# A nanobody at the surface of a PrtN family protein

The target is a pyocin activator PrtN family protein from Pseudomonas oryzihabitans, and the binder is a 118-residue nanobody. All structures and binding outcomes here are computed, with no experiment behind them.

Target sequence: MNTLDQLRRAFDTPTPTITQVREKFFPNLQTDKYLLRLIRAGKVQLKADKLWDSPKSPYVVHLTDLAAFLDARAGQHQAPTAAAPDAAA

Starting design: QVQLVETGGGLVQPGGSLKLSCAASGSISNAFGMGWYRQAPGKQRELVATMYAGGFIFSEDSVKGRFTISRDNAKNTVYLQMNSLKPEDTAVYYCNADILSDGLERYWGQGTQVTVSS

In silico complex, binder last:
Amino acid sequence: MNTLDQLRRAFDTPTPTITQVREKFFPNLQTDKYLLRLIRAGKVQLKADKLWDSPKSPYVVHLTDLAAFLDARAGQHQAPTAAAPDAAA
Amino acid sequence: QVQLVETGGGLVQPGGSLKLSCAASGSISNAFGMGWYRQAPGKQRELVATMYAGGFIFSEDSVKGRFTISRDNAKNTVYLQMNSLKPEDTAVYYCNADILSDGLERYWGQGTQVTVSS
């Protein structure tokens, strides 16, 4: 089962709110505002969009973008050269 | 800062089982992702299995049904149960944690050798 299929089973909408995403994937963050701040700063490379053009609109995350984010994190394999030398570990 | 230490590697015959452990020096209960990677001689490091917050588990097709990732938050430990081992599973297995602080930061263990030999 690919990432997007798992997300579709976990969320009953293609556009979960930033709150729903935060509670599932970023439970150590206390507020949506802080998660959005990290996204805007590029520190969490996840796309959040407003449903409509208004300051009152909730932010949502498209499941296709969430799947791409998860797959990108899983594919990162930077060598542990900074963590360990050529140990049999 | 999180330090990860893998244990449980060794020499095993084909068809055998091993359980790898990764003990963390800090809390992993809120890690974005915890997982296992492996690197065979002459190959690039590859994902074996990862567990995201929210309970999502992603594993490589070649290990599905044979390897099970789990975690014990009280012990700050993630496990990889490896069953039905094959010679092609021979590799150094690395634990990985993807922790959110100011941004997402990866932490790696030193690895543990798994050798499957007939």

Numbering runs sequentially along each chain, without an antibody scheme. The nanobody's CDR1 places Phe32 among target Phe25, Phe26, Phe69, Leu70 and Arg73. CDR2 lies along the target helices bearing Gln6, Phe25 and Leu70. In CDR3, Leu100 meets a hydrophobic patch, while Asp98 and Asp102 form salt bridges with target Arg73 and Lys43, respectively. Each round makes replacements in the best design so far.

## CDR2 and the target's Phe25 and Leu70

Round 1 combines Ala53Leu and Gly54Ser. Ala53 rests against target Phe25 and Pro27, and Gly54 shares a backbone hydrogen bond with target Lys24. The variant is predicted to associate less readily than the starting design. Leu53 keeps only Pro27, and Ser54 touches Lys24 without the bond, suggesting that this pair fits the turn poorly.

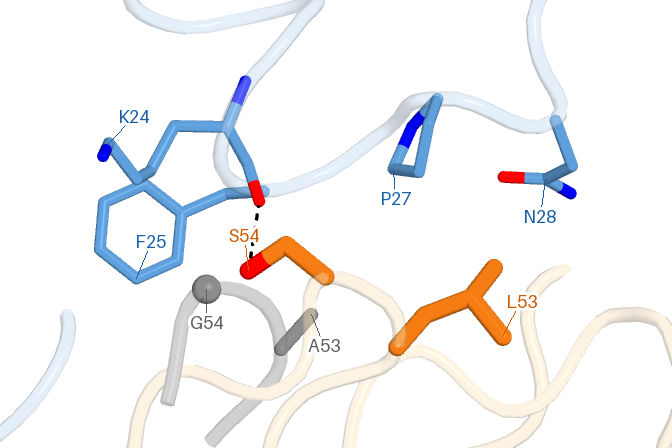
Ala53Leu and Gly54Ser beside target Lys24, Phe25 and Pro27, with old side chains gray, new ones orange and target residues blue. Each close-up shows one of several predicted models, with close polar atoms joined by dashes; the discussion ignores those that don't recur across predictions.

Round 2 tries Ala53Pro and Gly54Thr at the same turn, plus Leu100Ile. Leu100 contacts target Phe26, Leu29 and Leu38. After these replacements, the binder shows a predicted loss in affinity. The turn loses the same contacts as before, and Ile100 misses both target leucines, perhaps because its early branch shortens its reach.

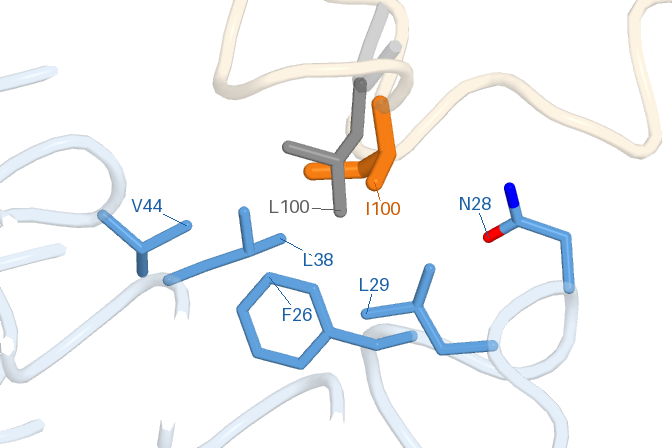
Leu100Ile near target Phe26, Leu29 and Leu38.

Round 3 pairs Tyr52Lys with Arg106Ser. Tyr52 lies against target Phe25 and Leu70, hydrogen bonding to the latter's backbone. Arg106 bonds to the backbone of target Arg73, close to its like charge. The pair makes modelled binding weaker. The pose shifts, Ser106 bonds to Arg73, and Lys52 keeps both neighbours but loses the hydrogen bond. A charge on this hydrophobic surface may be costly.

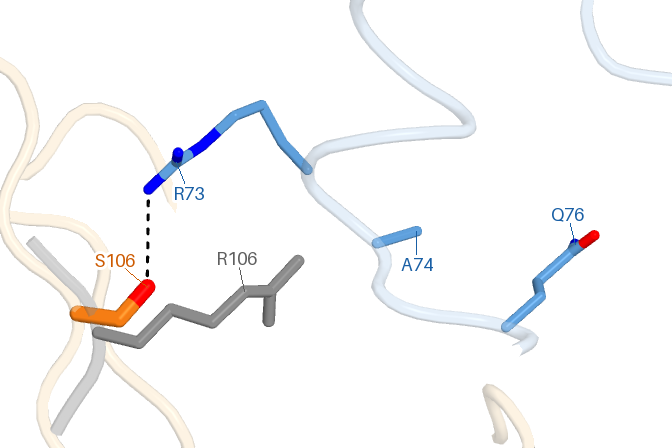
Arg106Ser beside target Arg73, Ala74 and Gln76.

Round 4 introduces Tyr52Phe, removing the hydroxyl, and Phe56Ile. Phe56 spans target Gln6, Leu7, Ala10, Lys24 and Phe25. This variant is expected to associate more readily, and both replacements are carried forward. Phe52 now meets target Leu70, Arg73 and Ala74, while Ile56 nestles among Gln6, Leu7, Phe25 and Leu70. Better joint packing around Leu70 plausibly outweighs the lost hydrogen bond.

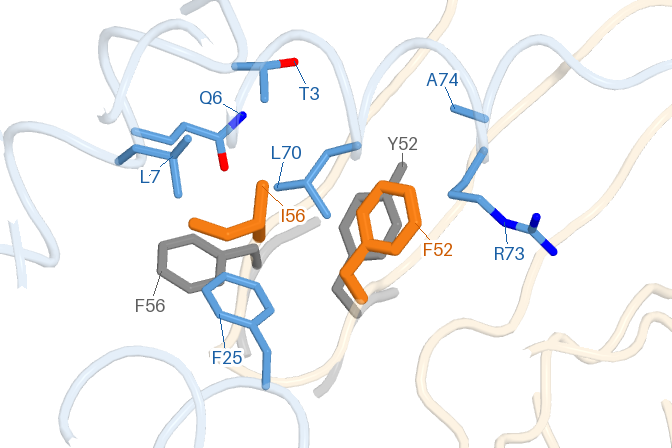
Tyr52Phe and Phe56Ile among target Leu7, Phe25, Leu70, Arg73 and Ala74.

## The surface from target Lys43 to Ala74

Round 5 brings Phe52Trp and Gly103Asp. Phe52 covers target Leu70, Arg73 and Ala74, while Gly103 only grazes target Lys43. Predicted affinity is about level with the best design so far, which is retained. Trp52 keeps the same partners, so a larger ring seems to fit. Asp103 contacts Lys43, while binder Asp102 loses its salt bridge there.

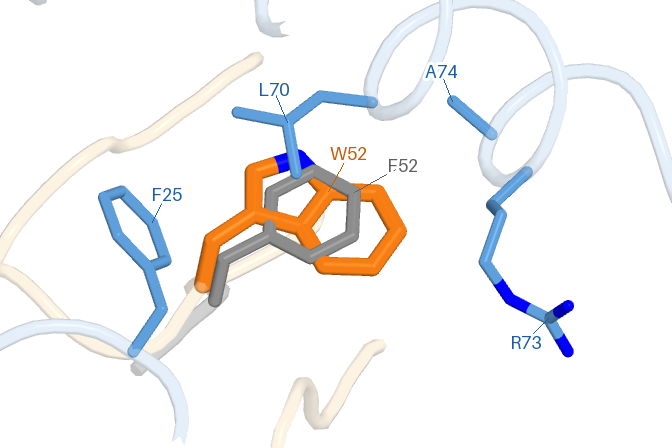
Phe52Trp against target Leu70, Arg73 and Ala74.

Round 6 combines Phe32Arg, Phe52Lys and Asp102Gln. Both phenylalanines touch target Leu70 and Arg73, and Asp102 pairs with target Lys43. The replacements make predicted binding far weaker, and no reliable pose emerges. Two positive charges on a largely hydrophobic surface beside Arg73 are a likely cause.

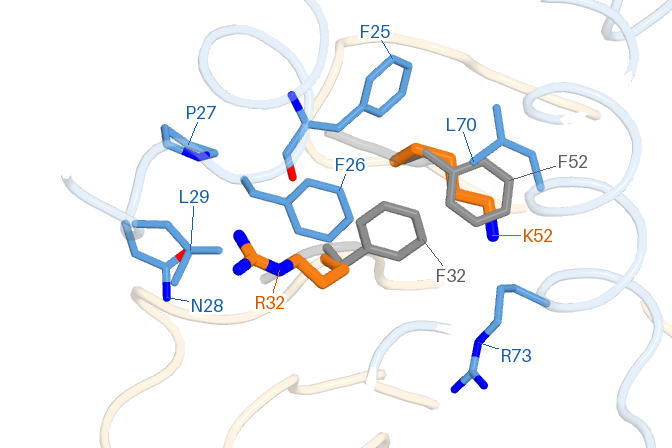
Phe32Arg and Phe52Lys, laid onto the earlier design's pose, near target Phe25, Phe26, Leu70 and Arg73.

Round 7 tests Ser101Ala and Leu104Ile. Ser101 brushes target Tyr34, and Leu104 leans on target Phe69 and Arg73. The variant is predicted to associate about as readily as the best design so far and is set aside. In a shifted pose, Ala101 meets target Phe26 and its backbone bonds to Arg73, while Ile104 merely skims Lys43. Gains and losses may cancel.

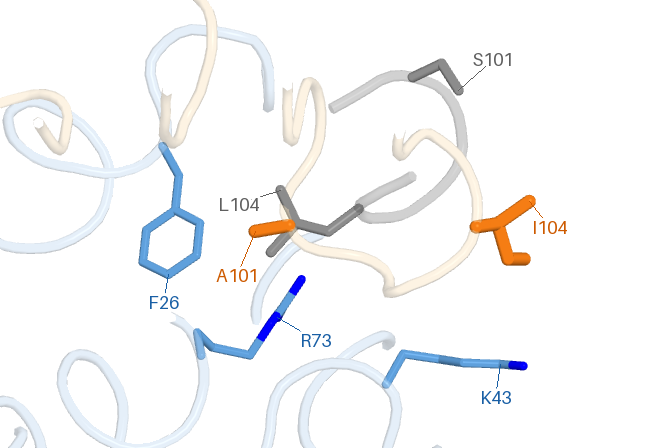
Ser101Ala and Leu104Ile near target Phe26, Lys43 and Arg73, with the old binder laid onto the new pose.

Round 8 makes Thr50Ala, Phe52Gly and Leu100His. Thr50 lightly touches target Ala74, beside Phe52, and Leu100 occupies the target's Phe26 patch. The binder shows a large predicted loss in affinity and has no dependable placement. Removing one hydrophobic side chain and making another polar probably undermines two anchors at once.

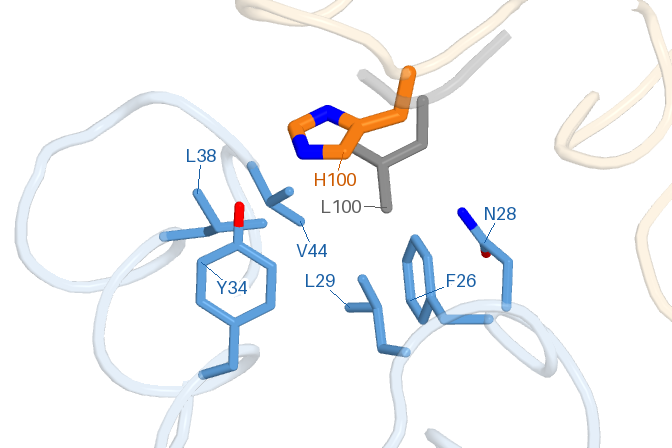
Leu100His, laid onto the earlier design's pose, near target Phe26, Leu29 and Leu38.

Round 9 joins Phe52Arg, Ile56His and Leu100Ile. Phe52 and Ile56 flank target Leu70, and Leu100 reaches target Leu29 and Leu38. Together they make modelled binding much weaker, again without a trustworthy pose. Arginine and histidine may be too polar for the surface around Leu70, though their effects cannot be separated from that of Ile100.

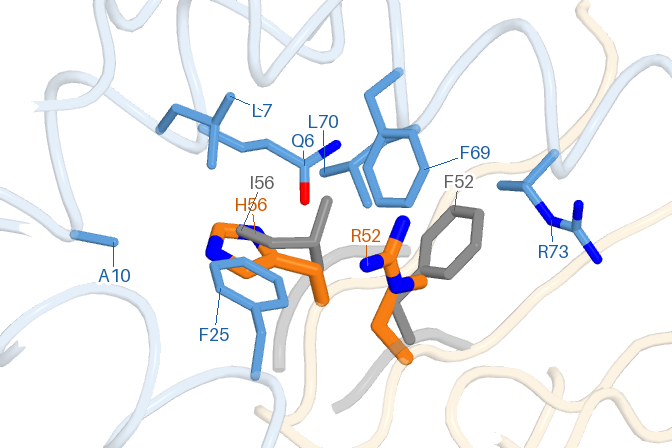
Phe52Arg and Ile56His, laid onto the earlier design's pose, near target Leu7, Phe25, Leu70 and Arg73.

## The CDR2 turn and the CDR3 tip

Round 10 pairs Ala53Asn with Asp102Ser. Ala53 touches target Phe25, and Asp102 holds the salt bridge to target Lys43. The variant is predicted to associate far more readily and becomes the best design so far. Asn53 adds a hydrogen bond to the backbone of Phe25, while Ser102 makes only glancing contact. As the pose shifts, binder Leu100 and Leu104 reach target Val44, and Gly54 loses its backbone bond. The new bond and extra hydrophobic contact may both contribute, and the salt bridge appears dispensable.

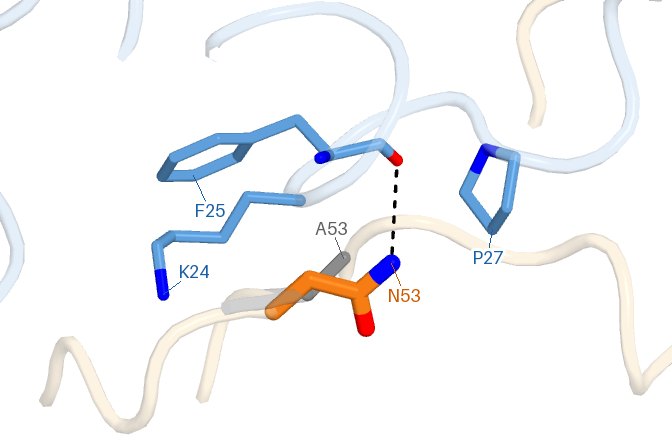
Ala53Asn beside target Lys24, Phe25 and Pro27.

Round 11 tries Gly54Pro, Leu104Phe and Glu105Asp. Gly54 grazes target Ala10 and Lys24, Leu104 contacts target Val44, Phe69 and Arg73, and Glu105 skims Arg73. After these replacements, predicted affinity falls. Pro54 meets target Phe25, Phe104 keeps the same partners, and Asp105 has no lasting contact. Binder Leu100 loses target Leu29, but the contacts offer no clear explanation.

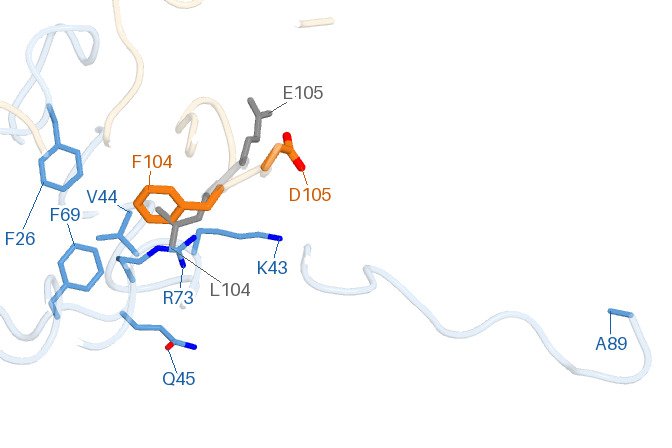
Leu104Phe and Glu105Asp near target Val44, Phe69 and Arg73.

Round 12 combines Asn53Ala with Ile56Leu. Asn53 bonds to the backbone of target Phe25, and Ile56 sits among target Gln6, Leu7, Phe25 and Leu70. The pair makes predicted binding far weaker. The pose moves, leaving Ala53 on target Pro27 and Leu56 on Ala10 and Phe25, while binder Phe52 loses Arg73 and Ala74. Both the amide's bond and isoleucine's shape may help to seat CDR2.

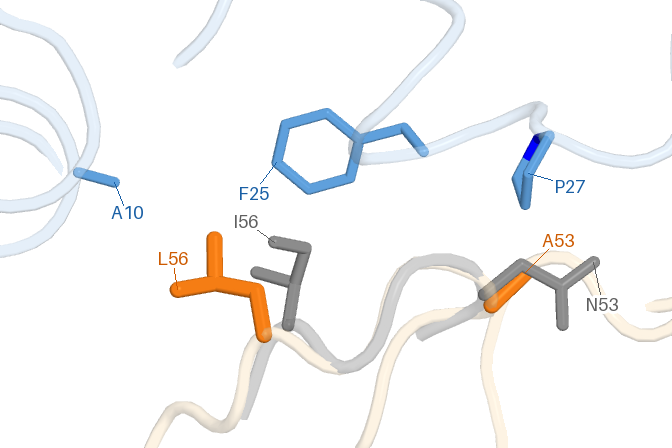
Asn53Ala and Ile56Leu near target Ala10, Phe25 and Pro27, with the old binder laid onto the new pose.

## The helix face around target Leu70 and Asp71

Round 13 introduces Phe52Val and Phe58Trp. Phe52 covers target Leu70, Arg73 and Ala74, while Phe58 touches target Thr3, Leu70, Asp71, Ala74 and Gln76. The variant is expected to associate much less readily. Trp58 gains hydrogen bonds to Thr3 and Asp71, but Val52 touches only target Phe25, and binder Leu100 loses Leu38 and Val44. Valine is probably too short to stand in for the ring.

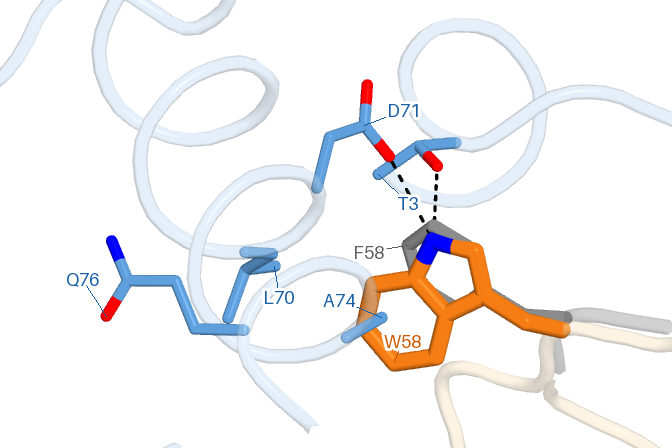
Phe58Trp beside target Thr3, Leu70, Asp71 and Ala74.

Round 14 makes Phe32Ile, Phe58Ile and Arg106Gln. Phe32 contacts target Phe26, Phe69 and Arg73, Phe58 spreads across the target's Leu70 face, and Arg106 lies against Arg73. The binder shows a predicted gain in affinity, and all three are kept. Ile32 retains Phe26 and Phe69, and Ile58 retains Leu70, Asp71 and Ala74. Gln106 preserves the bond to Arg73's backbone without the like charge. Reduced repulsion is a plausible reason, although the isoleucines may also fit better.

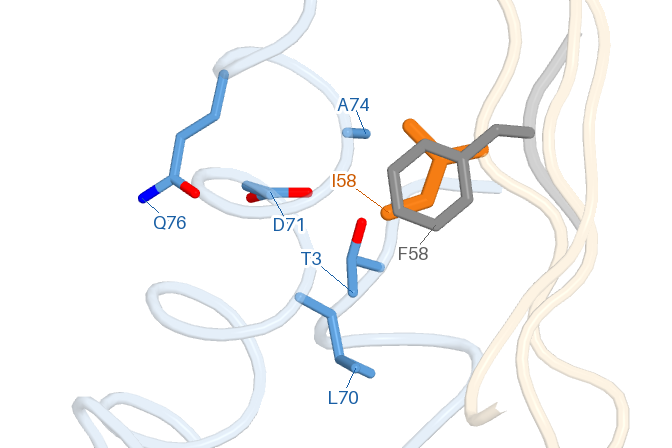
Phe58Ile against target Leu70, Asp71 and Ala74.

Round 15 pairs Phe52Met with Ile56Phe, replacing two side chains that touch target Leu70. The replacements make modelled binding weaker. Met52 keeps its predecessor's partners, while Phe56 gains target Ala10 and Lys24 but leaves Leu70. As in round 4, isoleucine looks the better fit at 56, though flexible methionine could also carry a cost.

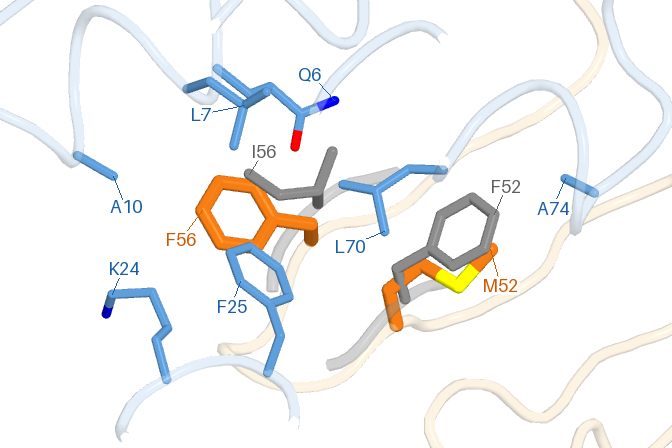
Phe52Met and Ile56Phe among target Ala10, Lys24, Phe25, Leu70 and Ala74.

Round 16 tests Gly55Leu and Asp98Gln. Gly55 just brushes target Gln6, and Asp98 forms the salt bridge with target Arg73. The variant is predicted to associate far less readily. Leu55 contacts a broad patch including target Leu7, Phe25 and Leu70, and Gln98 hydrogen bonds to Arg73. However, the pose shifts and binder Asn53 trades target Phe25 for Lys24. Either the displaced turn or the lost charge pairing could be responsible.

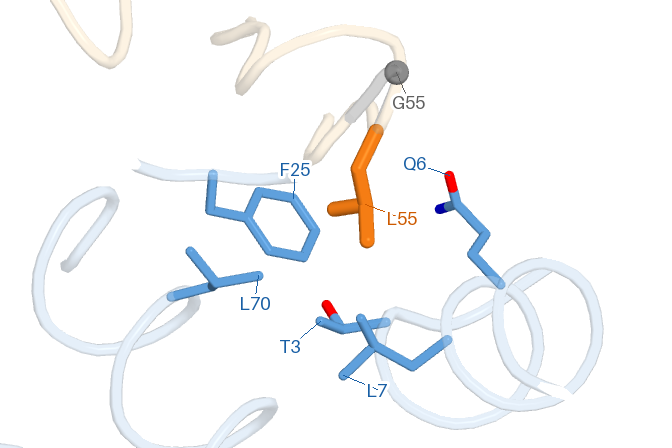
Gly55Leu among target Thr3, Gln6, Leu7, Phe25 and Leu70.

Round 17 combines Gly54Ser and Ile58Leu. Gly54 again has its backbone bond to target Lys24, and Ile58 rests on target Leu70, Asp71 and Ala74. The binder shows a predicted loss in affinity. Ser54 keeps the bond, but Leu58 touches only target Thr3, while binder Phe52 loses Ala74 and Ile56 loses Leu70. Looser packing along this helix is the likely reason.

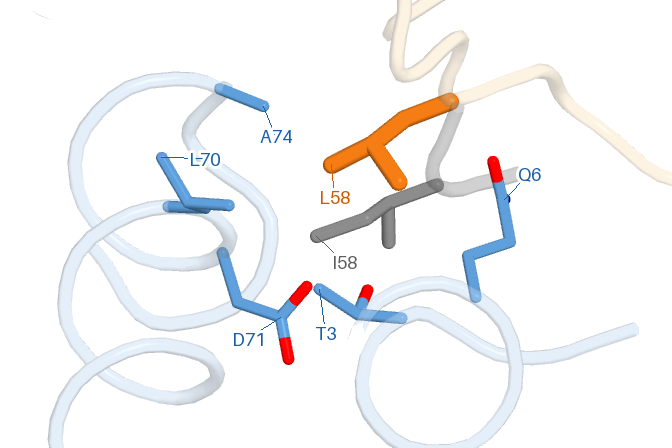
Ile58Leu near target Thr3, Leu70, Asp71 and Ala74.

## What the target wants from a binder

The best design overall comes from round 14 and carries Phe32Ile, Tyr52Phe, Ala53Asn, Phe56Ile, Phe58Ile, Asp102Ser and Arg106Gln. Its interface is modelled with confidence, and its predicted binding is far stronger than at the start.

Final design: QVQLVETGGGLVQPGGSLKLSCAASGSISNAIGMGWYRQAPGKQRELVATMFNGGIIISEDSVKGRFTISRDNAKNTVYLQMNSLKPEDTAVYYCNADILSSGLEQYWGQGTQVTVSS

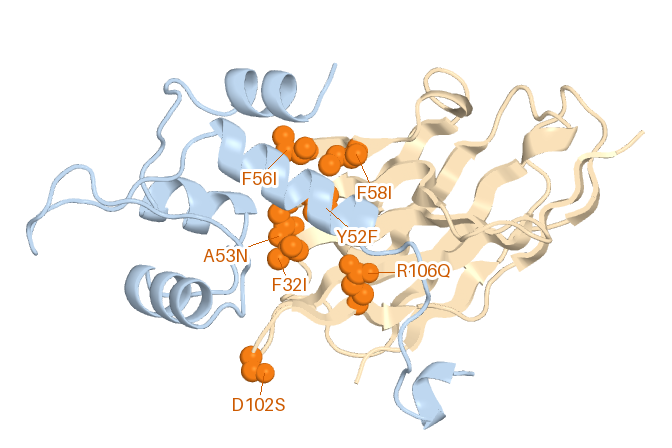
The final complex, with the target pale blue, the binder pale orange and side chains that differ from the start shown as orange spheres.

The predictions favor hydrophobic coverage of target Leu7, Phe25, Leu70 and Ala74, supplied by a nonpolar ring at binder position 52 and isoleucines at 56 and 58. On the neighbouring patch, they favor Ile32 against target Phe26 and Phe69, with leucines at 100 and 104 reaching target Val44.

The favored polar contacts are Asn53 and Gly54 bonding to the target backbone at Phe25 and Lys24, and Asp98 and neutral Gln106 engaging target Arg73. A small serine serves at 102, without a salt bridge to target Lys43.

The predictions disfavor variants with positive or small residues at 52, leucine at 56 or 58, substitutes for Leu100, or side chains in place of Gly54 and Gly55. Because every round changes several residues, these preferences are inferred from combinations and are not established for any single replacement.